Researcher: The target is a DUF2089 domain-containing protein.

Its sequence is: MKREVPGHCPICGGETKVTEIHCRKCDTTIQGKFDLCKFCKFTEQQKYFVEVFIKNRGNIKEIEKELGISYPTVRNKLDEVIHALGHKVEKQTVNQKEILEKLSKGEISKNEALKLLKE

The starting minibinder, 70 residues long, is: SLRQRIINFMLNNNFTKEELMVFIRMLDRIERAGAEGLPFEDVRDVYMEYEGDGDEAAALRSLDRLIASQ

Predicted complex (target, then binder):
């Protein structure tokens, strides 16, 4: 059974560090204070999602099929990973939703909706 | 209608502003696909292929081919 480095302390939840690395080929030991990369901090479910996402080359339909989840769930899981990597996740604003609702009702044209979204 | 279903799809998902603008630019073709009786899922799948490739022009050509095949 392969054991991965714990990204968080199992006792207190604090961040972990690596102080020693051993090369299995030449037996060199490298000592230092190394931080885990941001990918090592993913939950197991997030790691699996990222693997499936890359394996399917970002094809949402294939990801839905493999994971047995809906399109909105795929996008939400992707947003969670983007956030866990330290990047901003944009959300639809109330204004954007109002523009789409007006477009749906025929109250504004396609071109007017595009103009409003650019503002 | 198919147009309304696509707009509801946009409302129910957390698409970025840029993604919303791509959908909106495609609405004329989406309406035409609906007039030819294409189901929502087929039109959605064409767009999802675009998201994977990042090529809006290819998505539009794929949609045009689906419409023509009716």
């Amino acid at each position: 059974m392969k054991r991965e480095v714990p990204g968080h302390c199992p006792i207190c939840g604090g961040e972990t560090k690596v102080t020693e690395i051993h090369c299995r080929k030449c037996d060199t030991t490298i000592q230092g204070k190394f931080d885990l990369c941001k990918f090592c901090k993913f939950t197991e479910q997030q790691k699996y999602f990222v693997e499936v996402f890359i394996k399917n080359r970002g094809n949402i339909k294939e990801i839905e099929k493999e994971l047995g989840i809906s399109y909105p769930t795929v996008r939400n899981k992707l947003d969670e990973v983007i956030h866990a990597l330290g990047h901003k996740v944009e959300k639809q604003t109330v204004n954007q939703k109002e523009i789409l609702e007006k477009l749906s009702k025929g109250e504004i044209s396609k071109n007017e909706a595009l103009k409003l979204l650019k503002e | 209608s198919l147009r309304q279903r696509i707009i509801n799809f946009m409302l129910n998902n957390n698409f970025t502003k840029e993604e919303l603008m791509v959908f909106i630019r495609m609405l004329d073709r989406i309406e035409r696909a609906g007039a030819e009786g294409l189901p929502f899922e087929d039109v959605r799948d064409v767009y999802m292929e675009y998201e994977g490739d990042g090529d809006e022009a290819a998505a539009l050509r794929s949609l045009d081919r689906l419409i023509a095949s009716q």

Where does it sit?

Modeller: All structures and binding outcomes here are computed predictions, not experimental measurements. The binder's first two helices cover a hydrophobic patch formed by target Leu100, Leu103, Leu114 and Leu117. The loop between them and the third helix meet a more polar area around target Tyr71 and Arg75. Each design is compared with the baseline, the best design so far.

Researcher: What comes of changing Leu20 to Lys and Arg25 to Phe in the binder's second helix?

Modeller: Predicted affinity is higher, and this becomes the baseline. Lys20 keeps leucine's contact with target Leu100, adds target Gln92 and Leu117, and hydrogen-bonds to target Gln96. Its long stem and polar tip plausibly suit this mixed surface. Phe25 lies against target Leu114, as arginine did.

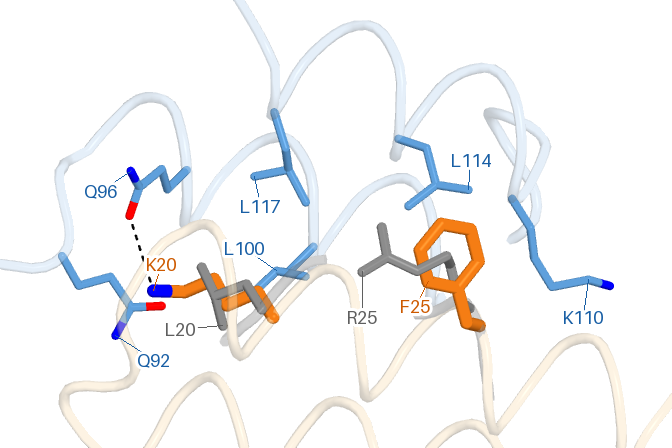
Leu20 to Lys and Arg25 to Phe, with old side chains gray, new ones orange, and target residues including Gln96, Leu100 and Leu114 blue. Here and below, any dashes link polar atoms that lie close in one sampled model; the text goes by what most predictions agree on, which may be fewer bonds.

Researcher: How about Asn14 to Asp in the loop, with Glu51 to Asp in the third helix?

Modeller: The pair is predicted to be very harmful, leaving no reliable binding arrangement. Asn14 hydrogen-bonds to target Asp79 and the backbone of target Glu90 and Gln92, while Glu51 engages target Tyr71 and Arg75. Asp14 would lose the amide's donor group and probably repel target Asp79.

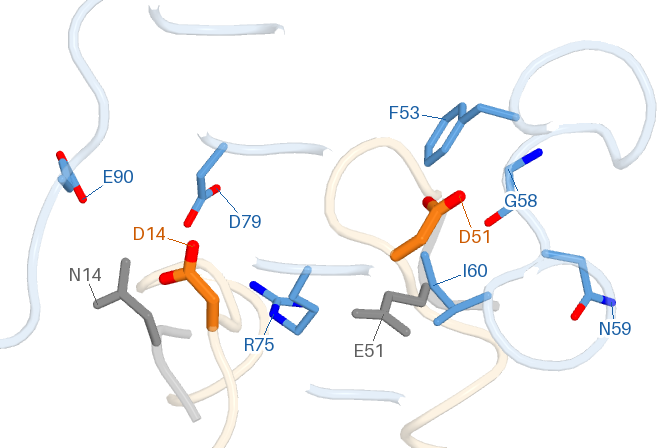
Asn14 to Asp and Glu51 to Asp, overlaid on the baseline pose near target Ile60, Arg75, Asp79 and Glu90.

Researcher: And Asn13 to His in the loop, with Leu27 to Trp in the second helix?

Modeller: Predicted affinity is much lower. In the baseline, Asn13 rests against target Tyr71 and Leu27 against target Lys110. The larger rings may crowd these spots, but the binder's placement is too uncertain to tell.

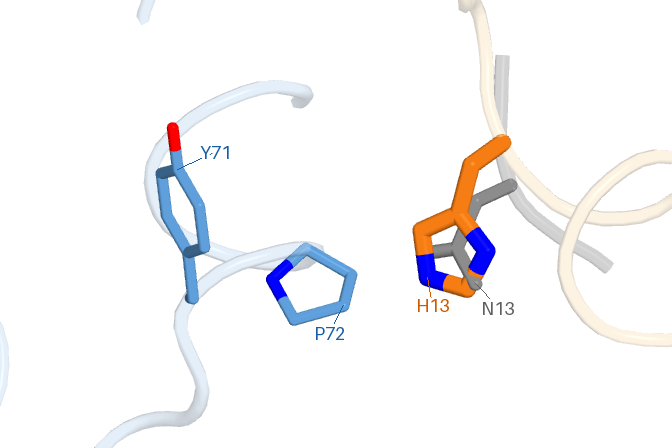
Asn13 to His beside target Tyr71 and Pro72.

Researcher: What if Arg3 in the first helix and Glu19 in the second both change to His?

Modeller: That is predicted to be harmful. His3 touches target Leu103 but lacks arginine's hydrogen bond to its backbone. His19 gives up glutamate's salt bridge to target Arg75, for which a mostly neutral ring is probably a poor partner.

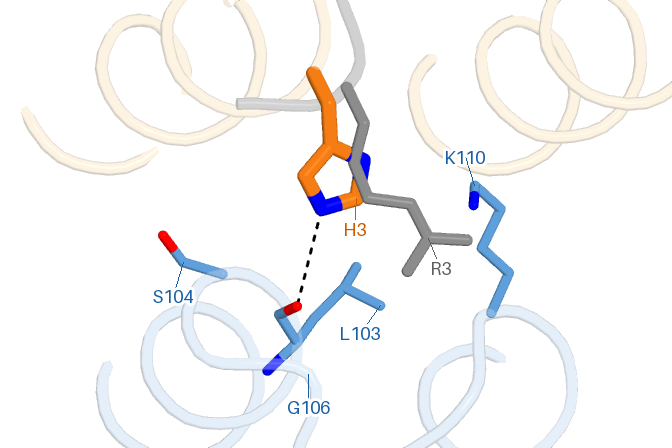
Arg3 to His near target Leu103, Ser104 and Lys110.

Researcher: Suppose Arg3 to His comes with Glu51 to Asp.

Modeller: Predicted affinity is far lower, and no dependable pose emerges. Shortening both residues may weaken two separate anchors, the hydrogen bond to target Leu103 and the bonds to target Tyr71 and Arg75.

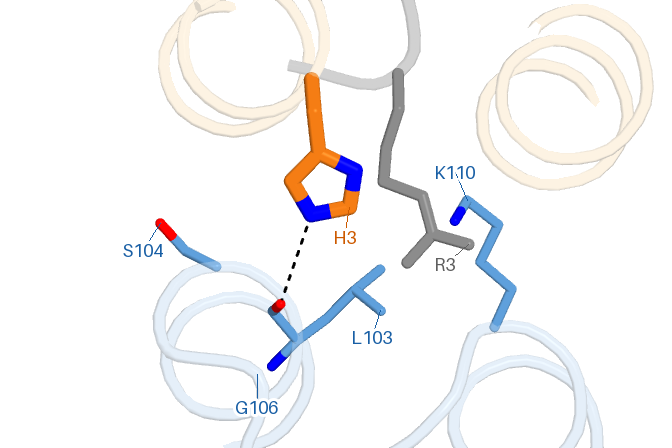
Arg3 to His with target Leu103, Gly106 and Lys110.

Researcher: What about Phe9 to Tyr in the first helix and Lys17 to Arg in the second?

Modeller: Together they are predicted to be harmful. Arg17 reaches target Leu117 and the backbone of target Lys118, which lysine only grazes. However, the ring at position 9 shifts from target Tyr71 to Pro72, and that tyrosine also loses its contact with binder Asn13 and its hydrogen bond to binder Glu51. Those losses may outweigh the gains.

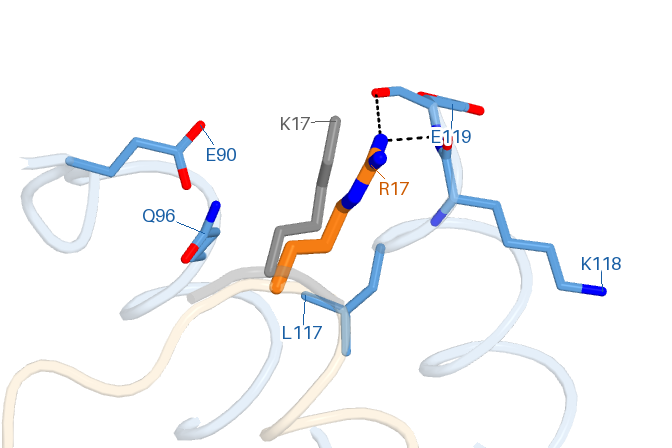
Lys17 to Arg near target Glu90, Leu117 and Lys118.

Researcher: How does Lys20 to Leu fare alongside Gly52 to Glu in the third helix?

Modeller: This design has much lower predicted affinity. Leu20 still touches target Gln92 and Leu100 but cannot hydrogen-bond to target Gln96. Glu52, like glycine, only brushes the target, so it adds a charge with no evident partner.

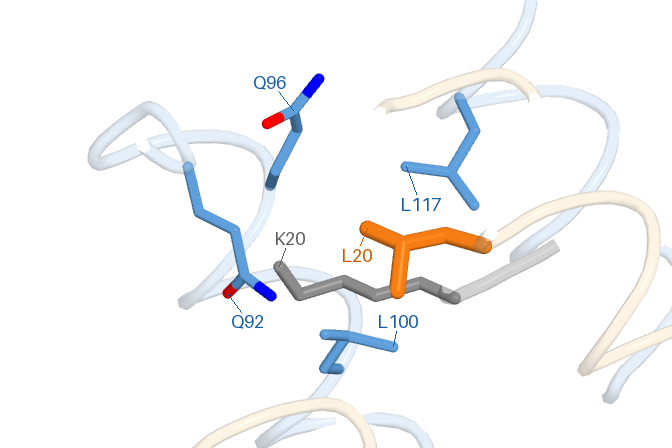
Lys20 to Leu among target Gln92, Gln96, Leu100 and Leu117.

Researcher: Take Met10 to Trp in the first helix and Asp45 to Gly in the third.

Modeller: These are predicted to be very harmful, and the binder has no convincing placement. Flexible Met10 fits against target Leu100, where tryptophan may be too bulky. Glycine removes the acid that pairs with target Lys61 and could also loosen the helix.

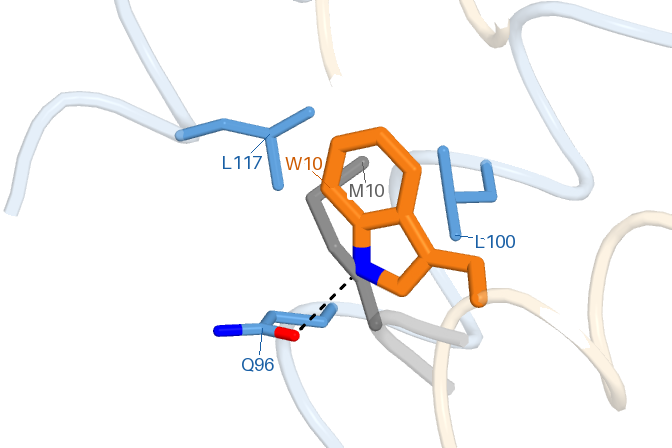
Met10 to Trp near target Gln96, Leu100 and Leu117.

Researcher: What happens with Phe15 to Asp in the loop and Leu27 to Glu?

Modeller: Predicted affinity is lower. Both acids form salt bridges, Asp15 with target Arg75 and Glu27 with target Lys110. They replace phenylalanine's packing against target Tyr71 and Arg75 and leucine's against the lysine, which suggests that charge pairing does not repay the lost nonpolar contact.

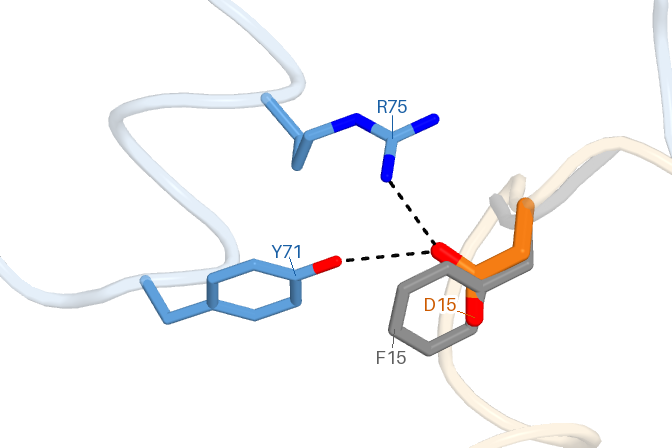
Phe15 to Asp beside target Tyr71 and Arg75.

Researcher: And Gln4 to Asn in the first helix, with Met21 to Trp in the second?

Modeller: The combination is predicted to be harmful. Asn4 hydrogen-bonds to target Ser104, which glutamine hardly reaches. Trp21 keeps methionine's contacts with target Leu114 and Lys118 but loses target Leu117, perhaps because a rigid ring follows this surface less well.

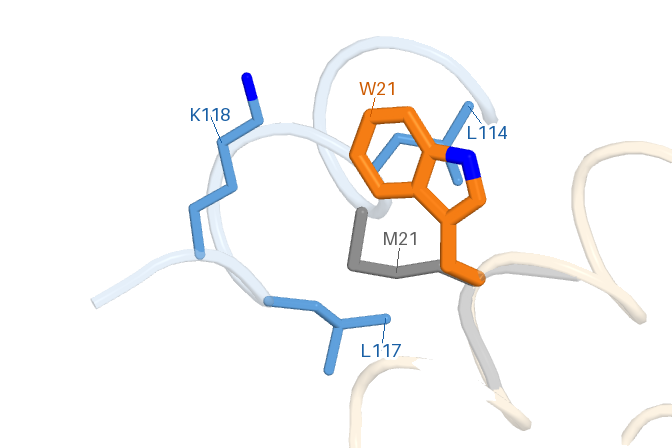
Met21 to Trp against target Leu114, Leu117 and Lys118.

Researcher: What do Glu19 to Asn and Glu31 to Tyr do in the second helix?

Modeller: They leave predicted affinity far lower, with no trustworthy pose. The baseline glutamates form salt bridges with target Arg75 and Lys110, respectively. Neutral replacements cannot, which may release both ends of the helix.

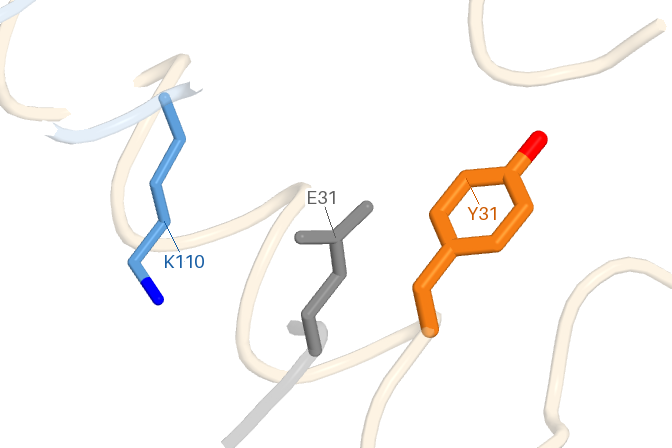
Glu31 to Tyr beside target Lys110.

Researcher: How about pairing Glu19 to His with Glu51 to Asp?

Modeller: It is predicted to be harmful. His19 again loses the salt bridge to target Arg75. Asp51 keeps its own bridge to that arginine and the hydrogen bond to target Tyr71, losing only the packing against the tyrosine. The shorter acid can therefore reach both partners, at least in this design.

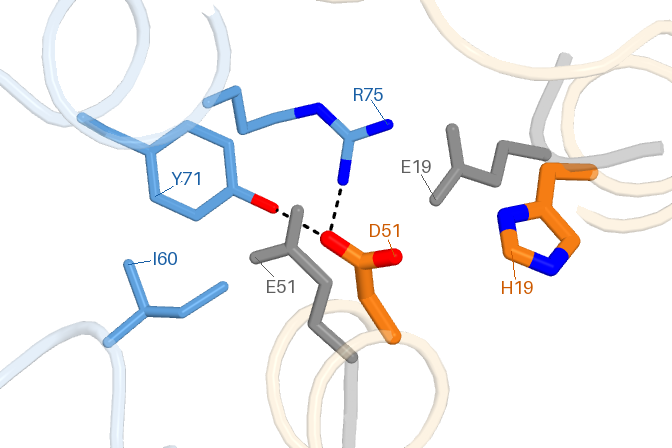
Glu51 to Asp and Glu19 to His around target Ile60, Tyr71 and Arg75.

Researcher: And Lys20 to Leu with Tyr47 to Phe in the third helix?

Modeller: Here predicted affinity is lower. Leu20 gives up the hydrogen bond to target Gln96 and the contact with target Leu117. Tyr47 only skims target Tyr71, and Phe47 makes no lasting contact, so position 20 is the likelier cause, though it is not isolated.

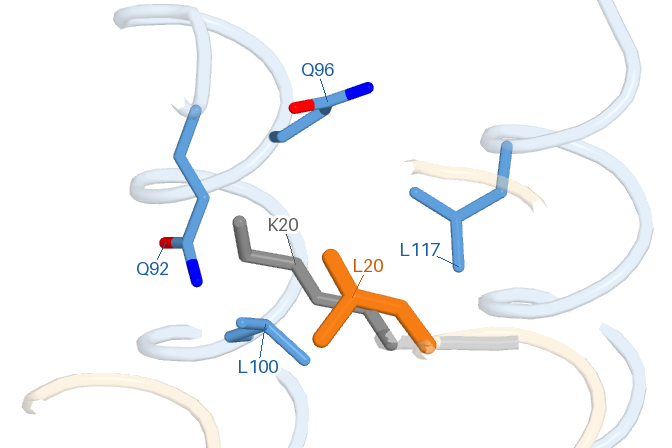
Lys20 to Leu near target Gln92, Gln96, Leu100 and Leu117.

Researcher: What about Glu18 to Arg in the second helix and Leu38 to Pro in the loop after it?

Modeller: The pair is predicted to be helpful, and both join the baseline. Glu18 sits near target Glu90, so replacing it plausibly relieves repulsion, although Arg18 finds no stable partner. Neither leucine nor proline at position 38 holds a target contact, so contacts cannot explain any effect there.

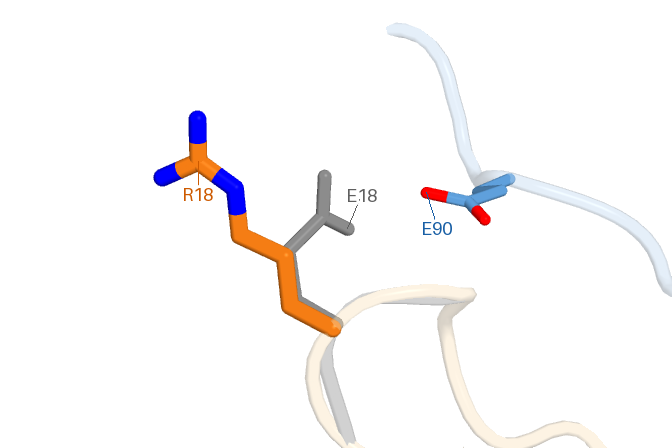
Glu18 to Arg near target Glu90.

Researcher: Suppose Ile24 to Lys, in the second helix, accompanies Glu51 to Asp.

Modeller: Predicted affinity is much lower, and the pose becomes uncertain. Ile24 nestles among target Leu103, Lys110 and Leu114. Lysine would put a positive charge in a greasy spot beside another positive charge, while Asp51 may add to the cost.

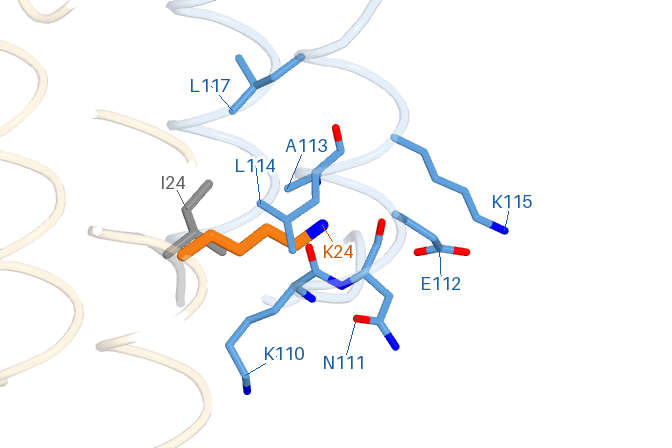
Ile24 to Lys, overlaid on the baseline pose near target Lys110, Ala113 and Leu114.

Researcher: What follows from Phe25 to Arg and Gly52 to Leu?

Modeller: Predicted affinity is higher, so the baseline takes both. The restored Arg25 touches target Leu114 just as phenylalanine does. Leu52 meets target Asn59, where glycine has no consistent contact, and may also steady the helix. Binder Lys20 gains a hydrogen bond to target Gln92 as well.

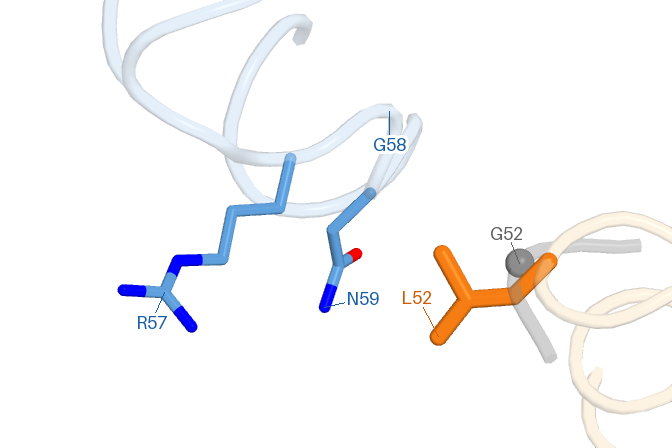
Gly52 to Leu beside target Arg57, Gly58 and Asn59.

Researcher: How does Phe9 to Tyr do with Glu19 to Asp?

Modeller: That combination is predicted to be very harmful. Tyr9 retains the contact with target Tyr71, but Asp19 loses the bridge to target Arg75, suggesting that reach matters as well as charge. Binder Asn13 also parts from target Tyr71, and binder Leu52 from target Asn59.

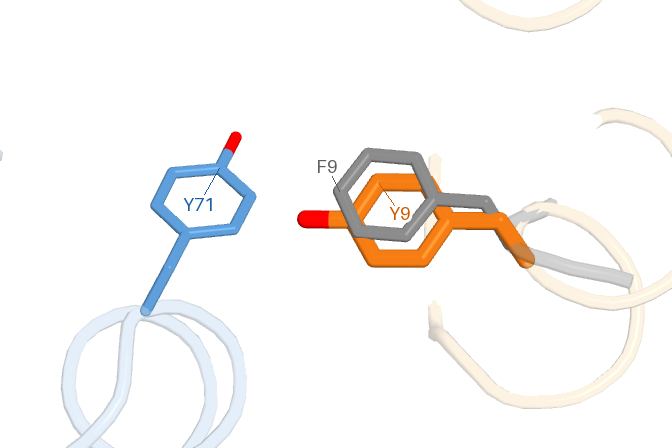
Phe9 to Tyr beside target Tyr71.

Researcher: And Lys20 to Leu with Met21 to Gln?

Modeller: The result is lower predicted affinity. Leu20 lies against target Gln96, Leu100 and Leu117 but forfeits lysine's hydrogen bonds to target Gln92 and Gln96. Gln21 loses target Lys118 and sets a polar amide against target Leu114 and Leu117, probably a poorer match than methionine.

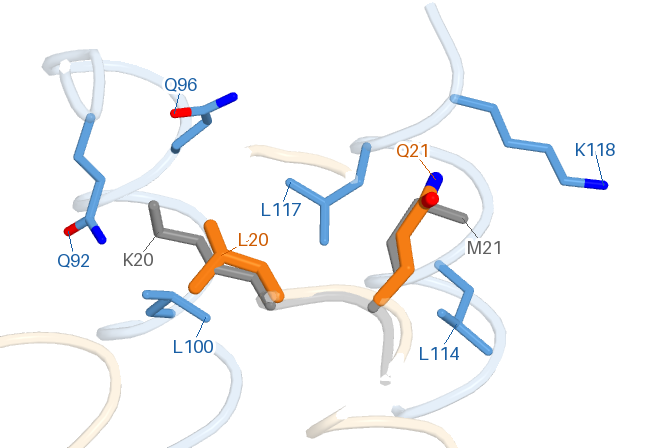
Lys20 to Leu and Met21 to Gln among target Gln92, Gln96, Leu100, Leu114 and Leu117.

Researcher: What about Lys17 to His and Lys20 to Asn?

Modeller: They are predicted to be harmful. His17 trades a backbone hydrogen bond with target Glu90 for a bond to target Gln96 and contact with target Leu117. Asn20 still bonds to that glutamine but loses target Gln92 and Leu100, apparently being too short to span them.

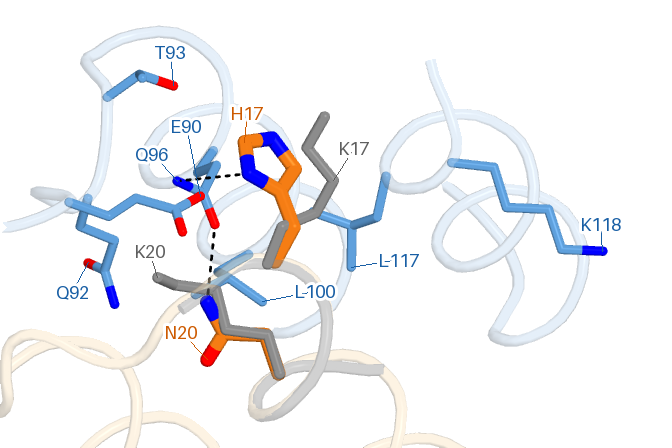
Lys17 to His and Lys20 to Asn near target Glu90, Gln92, Gln96 and Leu100.

Researcher: Which design is best overall?

Modeller: It carries Glu18 to Arg, Leu20 to Lys, Leu38 to Pro and Gly52 to Leu, with position 25 back at arginine. Its predicted affinity is much higher than the starting design's, and its interface is modelled with confidence.

Its sequence is: SLRQRIINFMLNNNFTKREKMVFIRMLDRIERAGAEGPPFEDVRDVYMEYELDGDEAAALRSLDRLIASQ

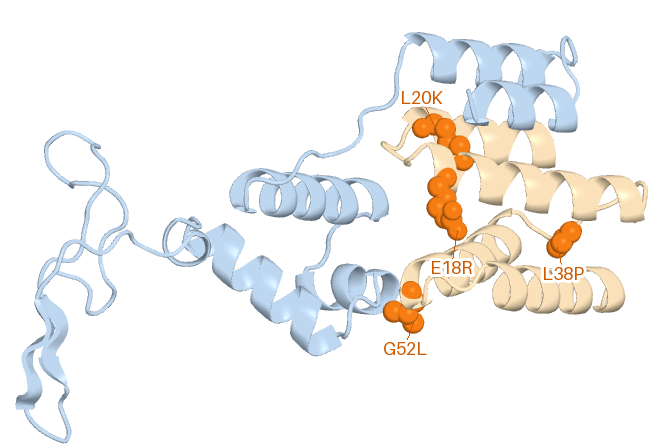
The whole complex, with the target pale blue, the binder pale orange and side chains that differ from the start as orange spheres.

Researcher: What does this target want from a binder?

Modeller: The substitutions come in pairs, so preferences at single positions are inferences. The predictions favor moderately sized nonpolar residues, binder Ile7, Met10, Leu11, Met21 and Ile24, over the target's leucine patch. At its edge they favor Lys20, long enough to touch target Leu100 while bonding to target Gln92 and Gln96.

Around target Tyr71 and Arg75, they favor binder Phe9 and Phe15 for packing, Asn13 and Asn14 as compact amides in the loop, and the long acids Glu19 and Glu51. Binder Asp28 and Glu31 pair with target Lys110, binder Asp45 pairs with target Lys61, and binder Leu52 extends the packing to target Asn59.

The predictions argue against acids facing target Asp79 or Glu90, tryptophan at binder positions 10, 21 or 27, shortening or neutralizing binder Glu19, and trading the nonpolar contacts of binder Phe15, Ile24 or Leu27 for charge.